# Working through a minibinder for a universal stress protein

The target, a universal stress protein from Paracoccaceae: MKHILCCVDGSEHADIALRAAIQLSAKLSADLSLLVVNVSFGRSPRGPQALIWTNDEAQAILDKACDVVARNGQKPALAGITVAREASTGIIDHALEHDIDAIVIGTGDKRGMSRLFLGSVAMDVANRAPCTVIVAR

The starting binder, 67 residues long: SREELERIYDELERYFDRVREYYYRRLKELRNNPENREAYERLKNEYKGVKKAMRRILRRLERMIYQ

Backbone model:
Amino acid sequence: MKHILCCVDGSEHADIALRAAIQLSAKLSADLSLLVVNVSFGRSPRGPQALIWTNDEAQAILDKACDVVARNGQKPALAGITVAREASTGIIDHALEHDIDAIVIGTGDKRGMSRLFLGSVAMDVANRAPCTVIVAR
Amino acid sequence: SREELERIYDELERYFDRVREYYYRRLKELRNNPENREAYERLKNEYKGVKKAMRRILRRLERMIYQ
Repeated sequence: MKHILCCVDGSEHADIALRAAIQLSAKLSADLSLLVVNVSFGRSPRGPQALIWTNDEAQAILDKACDVVARNGQKPALAGITVAREASTGIIDHALEHDIDAIVIGTGDKRGMSRLFLGSVAMDVANRAPCTVIVAR
Repeated sequence: SREELERIYDELERYFDRVREYYYRRLKELRNNPENREAYERLKNEYKGVKKAMRRILRRLERMIYQ
């Protein structure tokens, strides 16, 4: 395992995943990269697409994650923001493009089923990705 | 017409979704066996090229619709 991708979105669950990715990359001497997927919605090409975050909001999420990595004595190999209609395809395509060996993602917290429940993005990535997926709790 | 172009765009998006899933499945099948490492890397590079081509086609069609 030589290159780990951690996906961040500013949530507490993404923060847990980031701390796990930092520890894993340090113990394995692997590169660590960070990704924010700014999800687009609305029907293209029929109308303007909206993004769940403004550019400033997405950048702030990425910057906060970079700050956490720096406080742990590391530097991301890559840190980026991408736009995708589905977060899972955005994550998987980014991982393939950059030769990522493992994707670290957090679980979503959903009411009523928290112990056995994966968020839809984590579930989709784990089912579809052609590389190792680590779901951090 | 604009409506016809939008229909073509939607159909191409669905087709490209199926192409993407084909590549994810093929890559997953190859990854688990070290004997397939070279084939895996070639297929991954092929997908990178196919993805660029699909993105270029959809982007060109968007320009035709929104001009």

The site comprises a target helix bearing Thr89, Ile92, Asp93, Leu96 and Glu97, a neighbouring stretch from Asn127 to Thr132, and loop residues including Arg43, Pro45, Arg85 and Asp99. The binder meets it with two helices.

Every structure and outcome here is computed, so a shift in binding is a prediction rather than a measurement. Each round is compared with the baseline, the best design up to that point.

## Round 1

Q: Is the target predicted to be bound less tightly after E13P+Y24M?

A: Yes, far less tightly. In the baseline's first helix, Glu13 forms a salt bridge with target Arg85, while Tyr24 lies against target Ile92, Leu96 and Arg128 and hydrogen-bonds to Asp93. The variant cannot be placed reliably on the target. Proline may disrupt the helix, and methionine lacks tyrosine's ring and hydroxyl, so either change could be responsible.

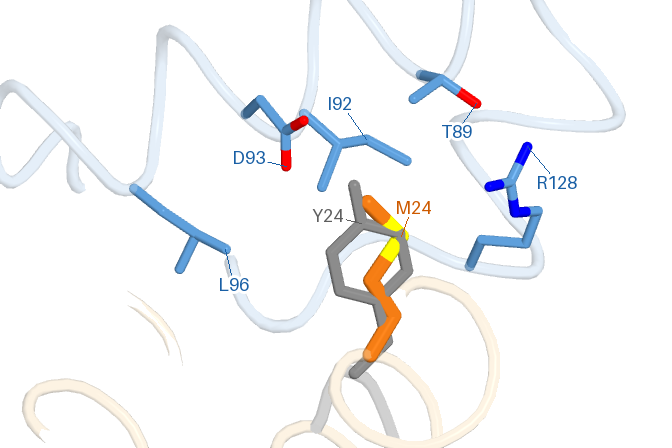
Y24M, with the old side chain gray, the new one orange, and target Thr89, Ile92, Asp93, Leu96 and Arg128 blue. These views use one predicted model apiece and draw its polar contacts as dashes; some don't hold up in repeat predictions, and the text doesn't count them.

## Round 2

Q: Would Y66D strengthen how the binder grips the target?

A: No, it weakens the predicted grip. Near the end of the binder's second helix, Tyr66 rests on target Pro45 and Arg46. Aspartate exchanges that packing for a salt bridge to target Arg43. Meanwhile, binder Asp10 loses its own bridge to that arginine, and binder Tyr40 loses a hydrogen bond. The new charge may merely displace an existing partner.

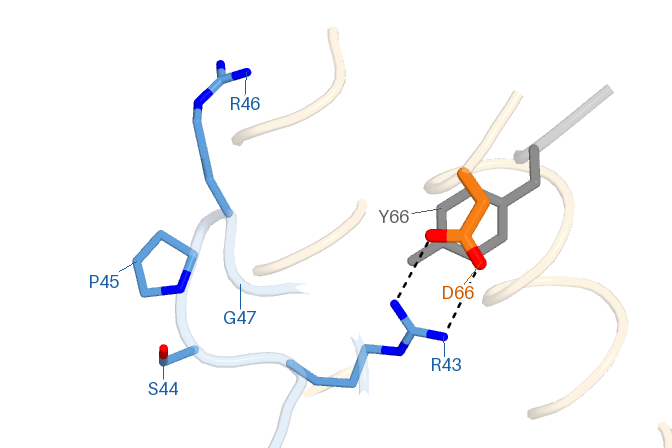
Y66D beside target Arg43, Pro45 and Arg46.

## Round 3

Q: Is E6V+R31Q likely to make the binder stickier toward the target?

A: Yes, it is predicted to be stickier, and both changes enter the baseline. In the binder's first helix, Val6 only grazes the target loop around Pro45, much as glutamate does. Gln31 keeps arginine's packing against target Pro130 and Cys131 but gives up hydrogen bonds to the Pro130 backbone and Thr132. Those bonds appear dispensable, although the contacts do not explain the gain or show which change supplies it.

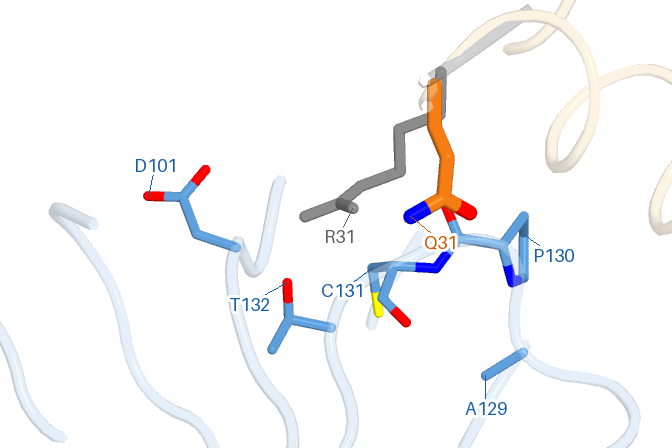
R31Q beside target Pro130, Cys131 and Thr132.

## Round 4

Q: Does Y9P+Y47F lose or gain affinity relative to the baseline?

A: It loses a great deal of predicted affinity. Binder Tyr9 leans on target Pro45, whereas proline only brushes target Arg43 and may distort the first helix. On the second helix, Phe47 still meets target Leu96 but no longer packs against Asp93, and it has no hydroxyl for the hydrogen bond to that residue. The two effects cannot be separated here.

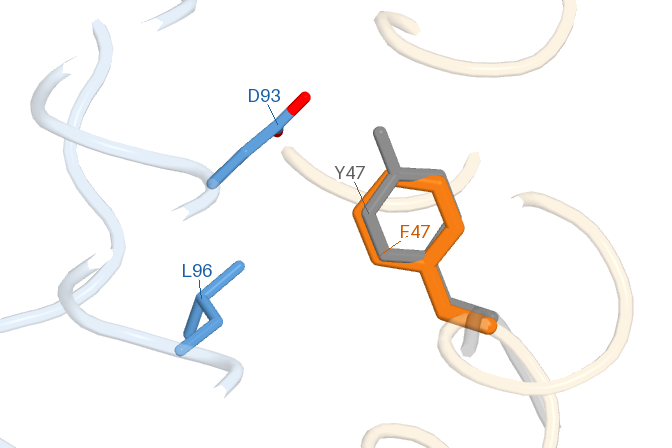
Y47F beside target Asp93 and Leu96.

## Round 5

Q: Will the target be bound less tightly after D10L+E62K?

A: Yes, far less tightly, according to the prediction. In the baseline, binder Asp10 skims target Arg43, and binder Glu62 sits against target Pro45. No trustworthy arrangement emerges for the variant. Removing two acids and adding a lysine may suit this arginine-bearing loop poorly.

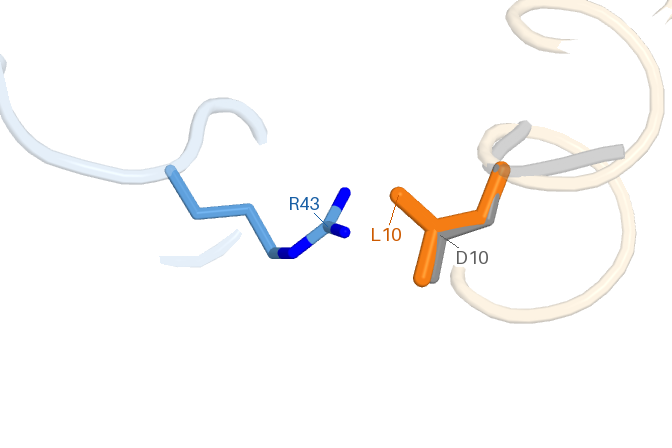
D10L near target Arg43, with the variant overlaid on the earlier design's pose.

## Round 6

Q: Would R20Y+E62K give the binder a firmer grip?

A: No, the modelled grip is much weaker, and the variant's position on the target is uncertain. Binder Arg20, in the first helix, contacts target Thr89 and forms a salt bridge with Asp93, which tyrosine cannot reproduce. E62K again puts a positive charge near the target's basic loop. Its presence in two large losses makes it suspect, but neither round isolates it.

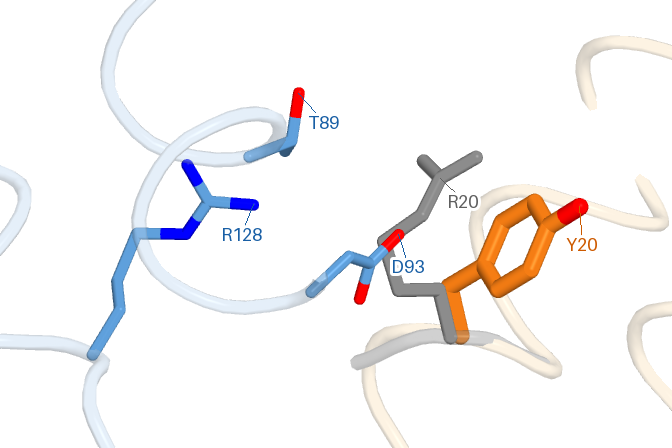
R20Y near target Thr89, Asp93 and Arg128, with the variant overlaid on the earlier design's pose.

## Round 7

Q: Is E21G+Y24I likely to make the binder stickier?

A: No, it is expected to be less sticky. Glycine removes binder Glu21's salt bridge to target Arg128 and may loosen the first helix. Binder Ile24 still touches target Ile92 and Arg128, but loses the Leu96 contact and the hydrogen bond to Asp93. A shorter, nonpolar side chain seems to do only part of tyrosine's job, though either change could account for the decline.

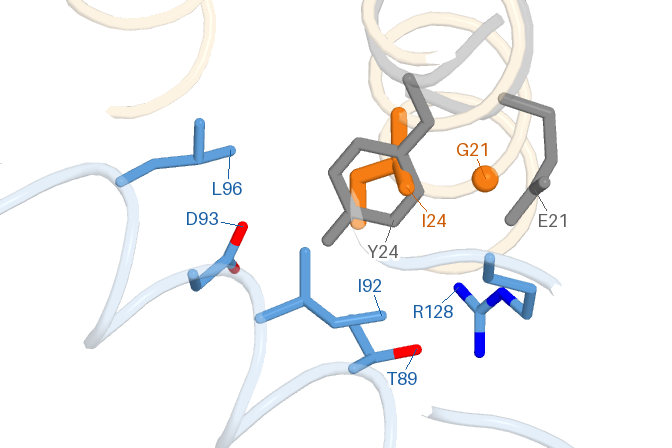
E21G+Y24I beside target Ile92, Asp93, Leu96 and Arg128.

## Round 8

Q: Does L27W gain or lose affinity against the baseline?

A: It loses predicted affinity by a wide margin. At this first-helix position, leucine and tryptophan both contact target Leu96 and Pro130. Elsewhere, binder Tyr40 loses its hydrogen bond to the Pro130 backbone, and binder Lys48 leaves target Glu97. The bulky ring plausibly crowds a space that fits leucine, shifting the surrounding interface.

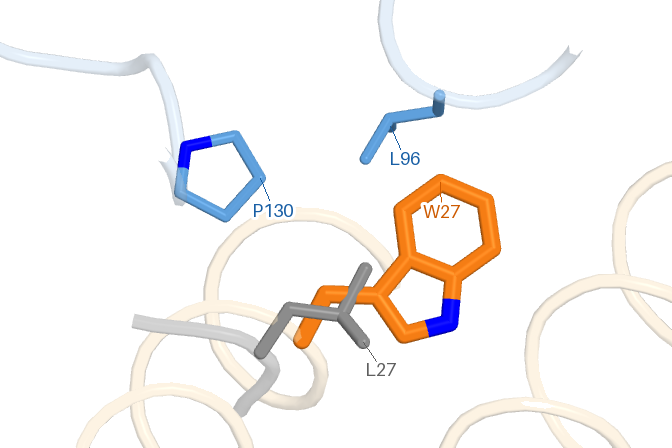
L27W beside target Leu96 and Pro130.

## Round 9

Q: Will the target be held less tightly after Y47T?

A: Yes, the computed hold is far looser. Binder Tyr47 packs against target Asp93 and Leu96 and hydrogen-bonds to Asp93, whereas threonine makes no lasting contact. Threonine also has a hydroxyl, but is probably too short to deliver it. This single change shows that Tyr47 matters in its own right, a point round 4 leaves open.

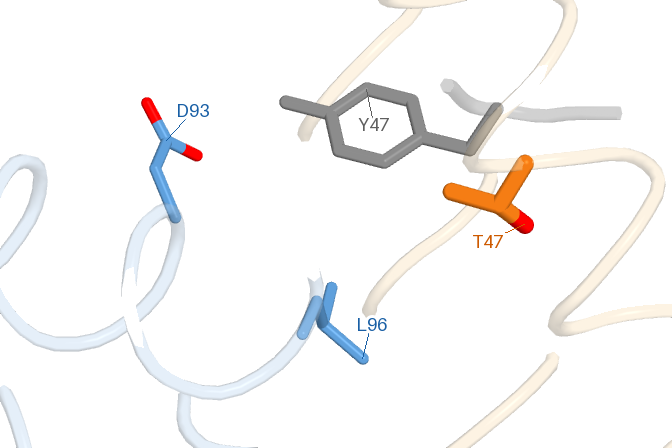
Y47T beside target Asp93 and Leu96.

## Round 10

Q: Would K48E strengthen the binder's grip?

A: No, it weakens the modelled grip. Lys48, on the binder's second helix, lies against target Glu97. Glutamate puts a negative charge close to that acid, on a surface that also carries target Asp93 and Asp99. Repulsion is the likely explanation.

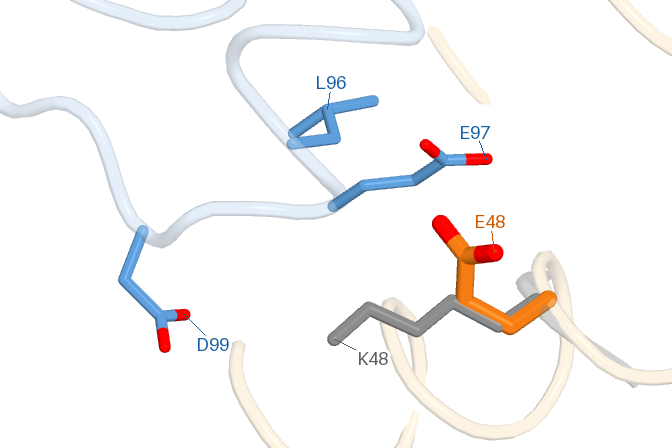
K48E beside target Leu96, Glu97 and Asp99.

## Round 11

Q: Is Q31F likely to make the binder stickier toward the target?

A: Yes, it is predicted to be stickier, and Phe31 joins the baseline. It touches the same target residues as glutamine, Pro130 and Cys131, but an aromatic ring probably complements their nonpolar surfaces better than an amide does. A salt bridge also appears between binder Asp10 and target Arg46, and may contribute.

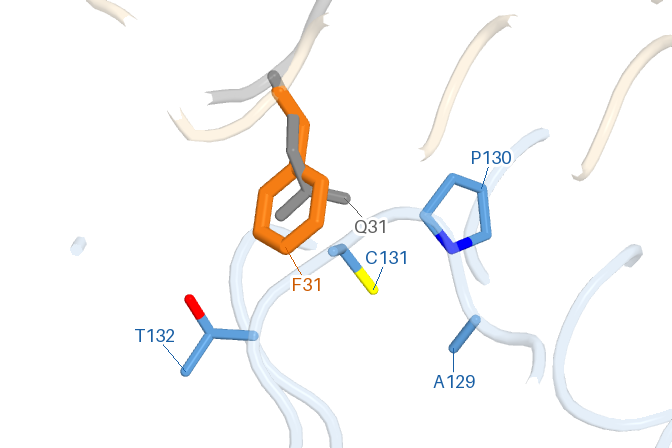
Q31F beside target Ala129, Pro130, Cys131 and Thr132.

## Round 12

Q: Relative to the baseline, does R2S+K51L lose or gain affinity?

A: It gains predicted affinity, and both changes are carried forward. Binder position 2 has no stable target contact before or after. On the second helix, Leu51 replaces lysine's salt bridge to target Glu97 with packing against Asp93 and Glu97; even acidic side chains offer carbon atoms to lean on. Binder Asp17 also gains a bridge to target Arg85, and binder Tyr9 moves onto target Arg43. Leucine's packing is a plausible contributor, but neither change is tested alone.

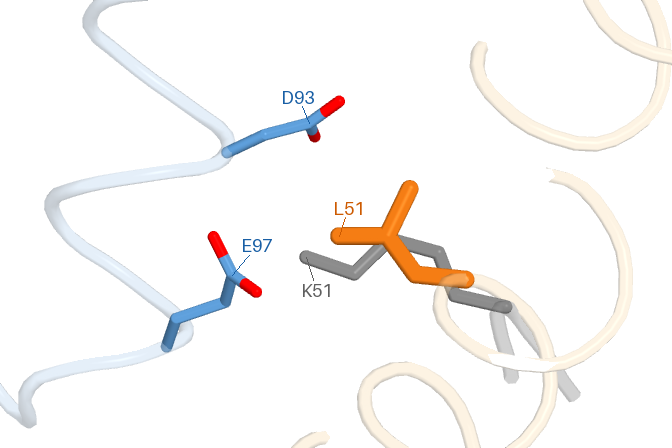
K51L beside target Asp93 and Glu97.

## Round 13

Q: Will the target be bound less tightly after Y9I+E21D?

A: No, about equally tightly in the prediction, so the baseline stands. Binder Ile9 takes over tyrosine's packing against target Arg43, and binder Asp21 preserves the salt bridge to target Arg128. Both positions seem to tolerate a smaller side chain that maintains the interaction.

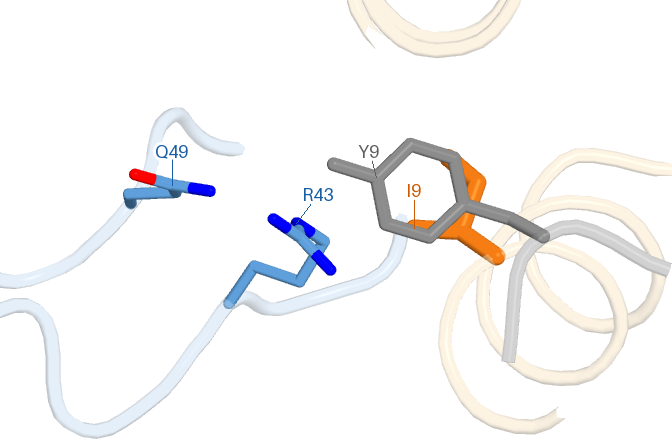
Y9I beside target Arg43 and Gln49.

## Round 14

Q: Would E21D+Y66N strengthen how the binder grips the target?

A: No, predicted binding stays roughly level, and neither change is kept. Binder Asp21 again pairs with target Arg128. In this baseline, Tyr66 rests on target Gly47 and Pro48 and hydrogen-bonds to the Gly47 backbone; asparagine makes only glancing contact with the loop. The ring appears dispensable here, suggesting that the loss in round 2 may owe something to aspartate's charge.

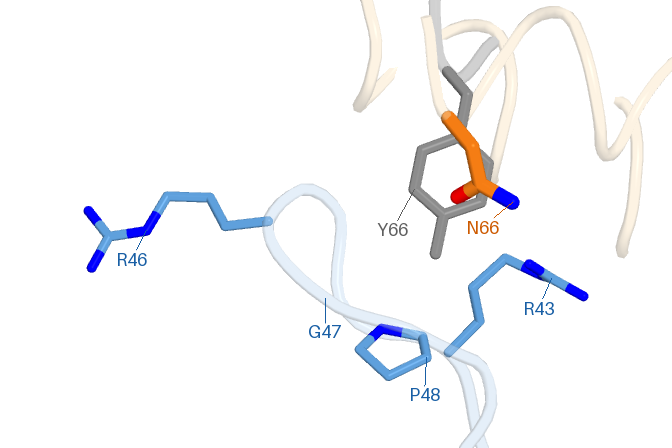
Y66N beside target Arg43, Arg46, Gly47 and Pro48.

## Round 15

Q: Is R59A+E62Y likely to make the binder stickier?

A: No, its expected stickiness is about unchanged, and the baseline remains. Binder position 59 makes no persistent target contact either way. Tyrosine removes binder Glu62's salt bridge to target Arg43, but binder Asp10 picks up that arginine, perhaps compensating. An acid at position 62 therefore seems optional.

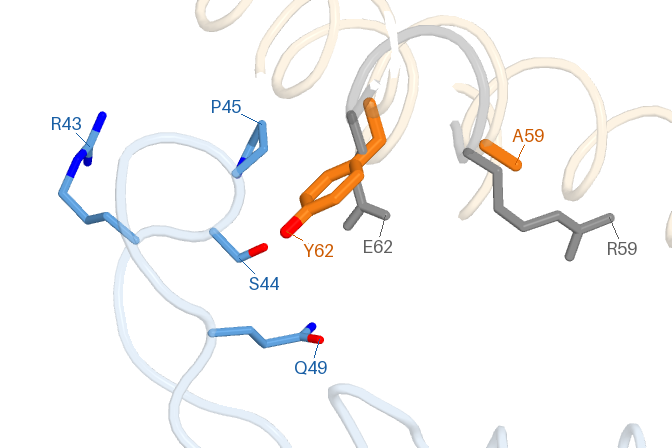
R59A+E62Y near target Arg43, Ser44, Pro45 and Gln49.

## Round 16

Q: Does D10E+Y40F gain or lose affinity?

A: Neither, as predicted affinity is about the same, and the changes are set aside. Neither acid at binder position 10 engages the target steadily. On the second helix, Phe40 trades tyrosine's hydrogen bond to the backbone of target Pro130 for packing against that proline, so this hydroxyl appears unnecessary.

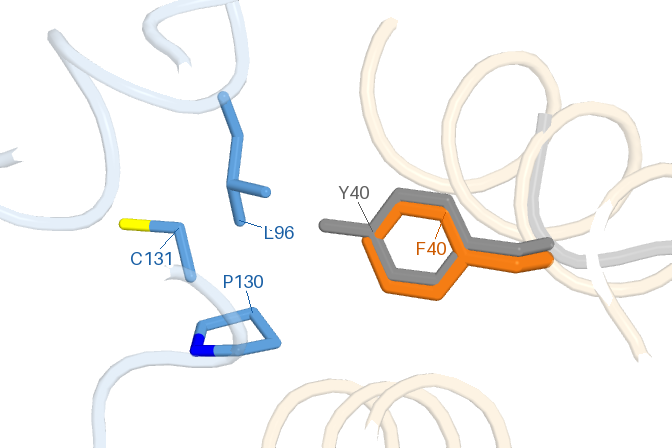
Y40F beside target Leu96, Pro130 and Cys131.

## Round 17

Q: Will the target be bound less tightly after F31V+K44M?

A: Yes, the prediction is for looser binding, so neither change is kept. Binder Val31 scarcely reaches target Pro130 and loses Cys131. On the second helix, Met44 keeps lysine's contact with target Leu96 but cannot form its salt bridge to Asp99. Reduced packing, the missing charge or both could explain the loss.

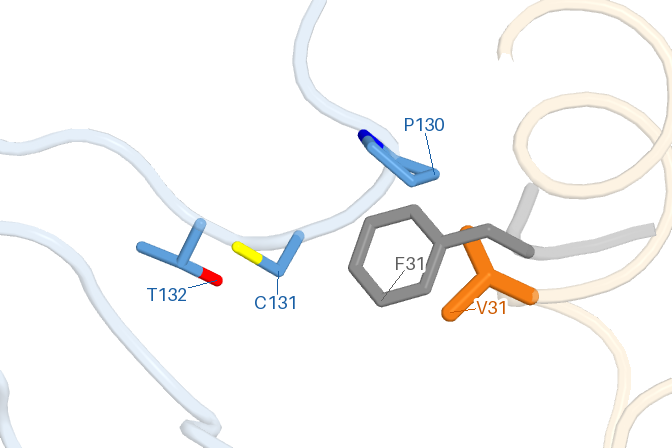
F31V beside target Pro130, Cys131 and Thr132.

## What this target wants from a binder

The best design comes from round 12, carries R2S+E6V+R31F+K51L, and is predicted to bind far better than the start, with a confidently modelled interface.

Its sequence: SSEELVRIYDELERYFDRVREYYYRRLKELFNNPENREAYERLKNEYKGVLKAMRRILRRLERMIYQ

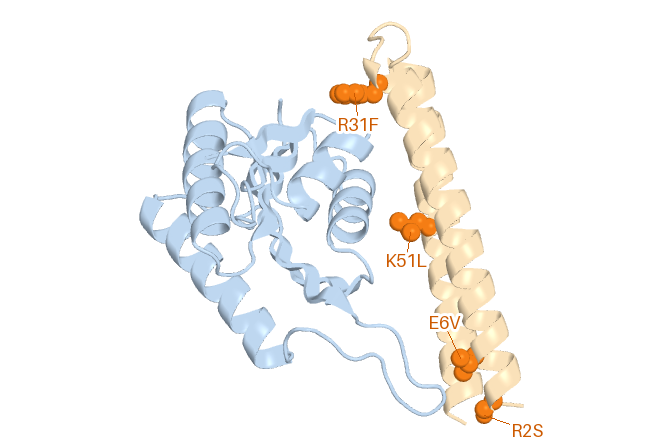
The whole final complex, with the target pale blue, the binder pale orange, and side chains that differ from the start as orange spheres.

The predictions favor a core built around target Asp93, Leu96 and Pro130. Tyrosines at binder positions 24 and 47 each combine packing against Leu96 with a hydrogen bond to Asp93, and the evidence is cleanest for Tyr47. Binder position 27 prefers leucine to tryptophan, while position 31 does best with phenylalanine against target Pro130 and Cys131. Leucine appears to suit position 51, though it arrives with a second change.

Around this core, the favored design matches charges: binder Arg20, Lys44 and Lys48 face the target's acidic patch, while binder acids at 13, 17 and 21 meet target Arg85 and Arg128. Binder positions 9, 10, 40, 59, 62 and 66 accept some substitutions with little predicted effect.

The predictions argue against extra bulk at binder position 27, a short side chain at 47 and an acid at 48 or 66. On the less certain evidence of paired changes, they also discourage proline or glycine within the first helix, smaller side chains at 24 and 31, and lysine at 62.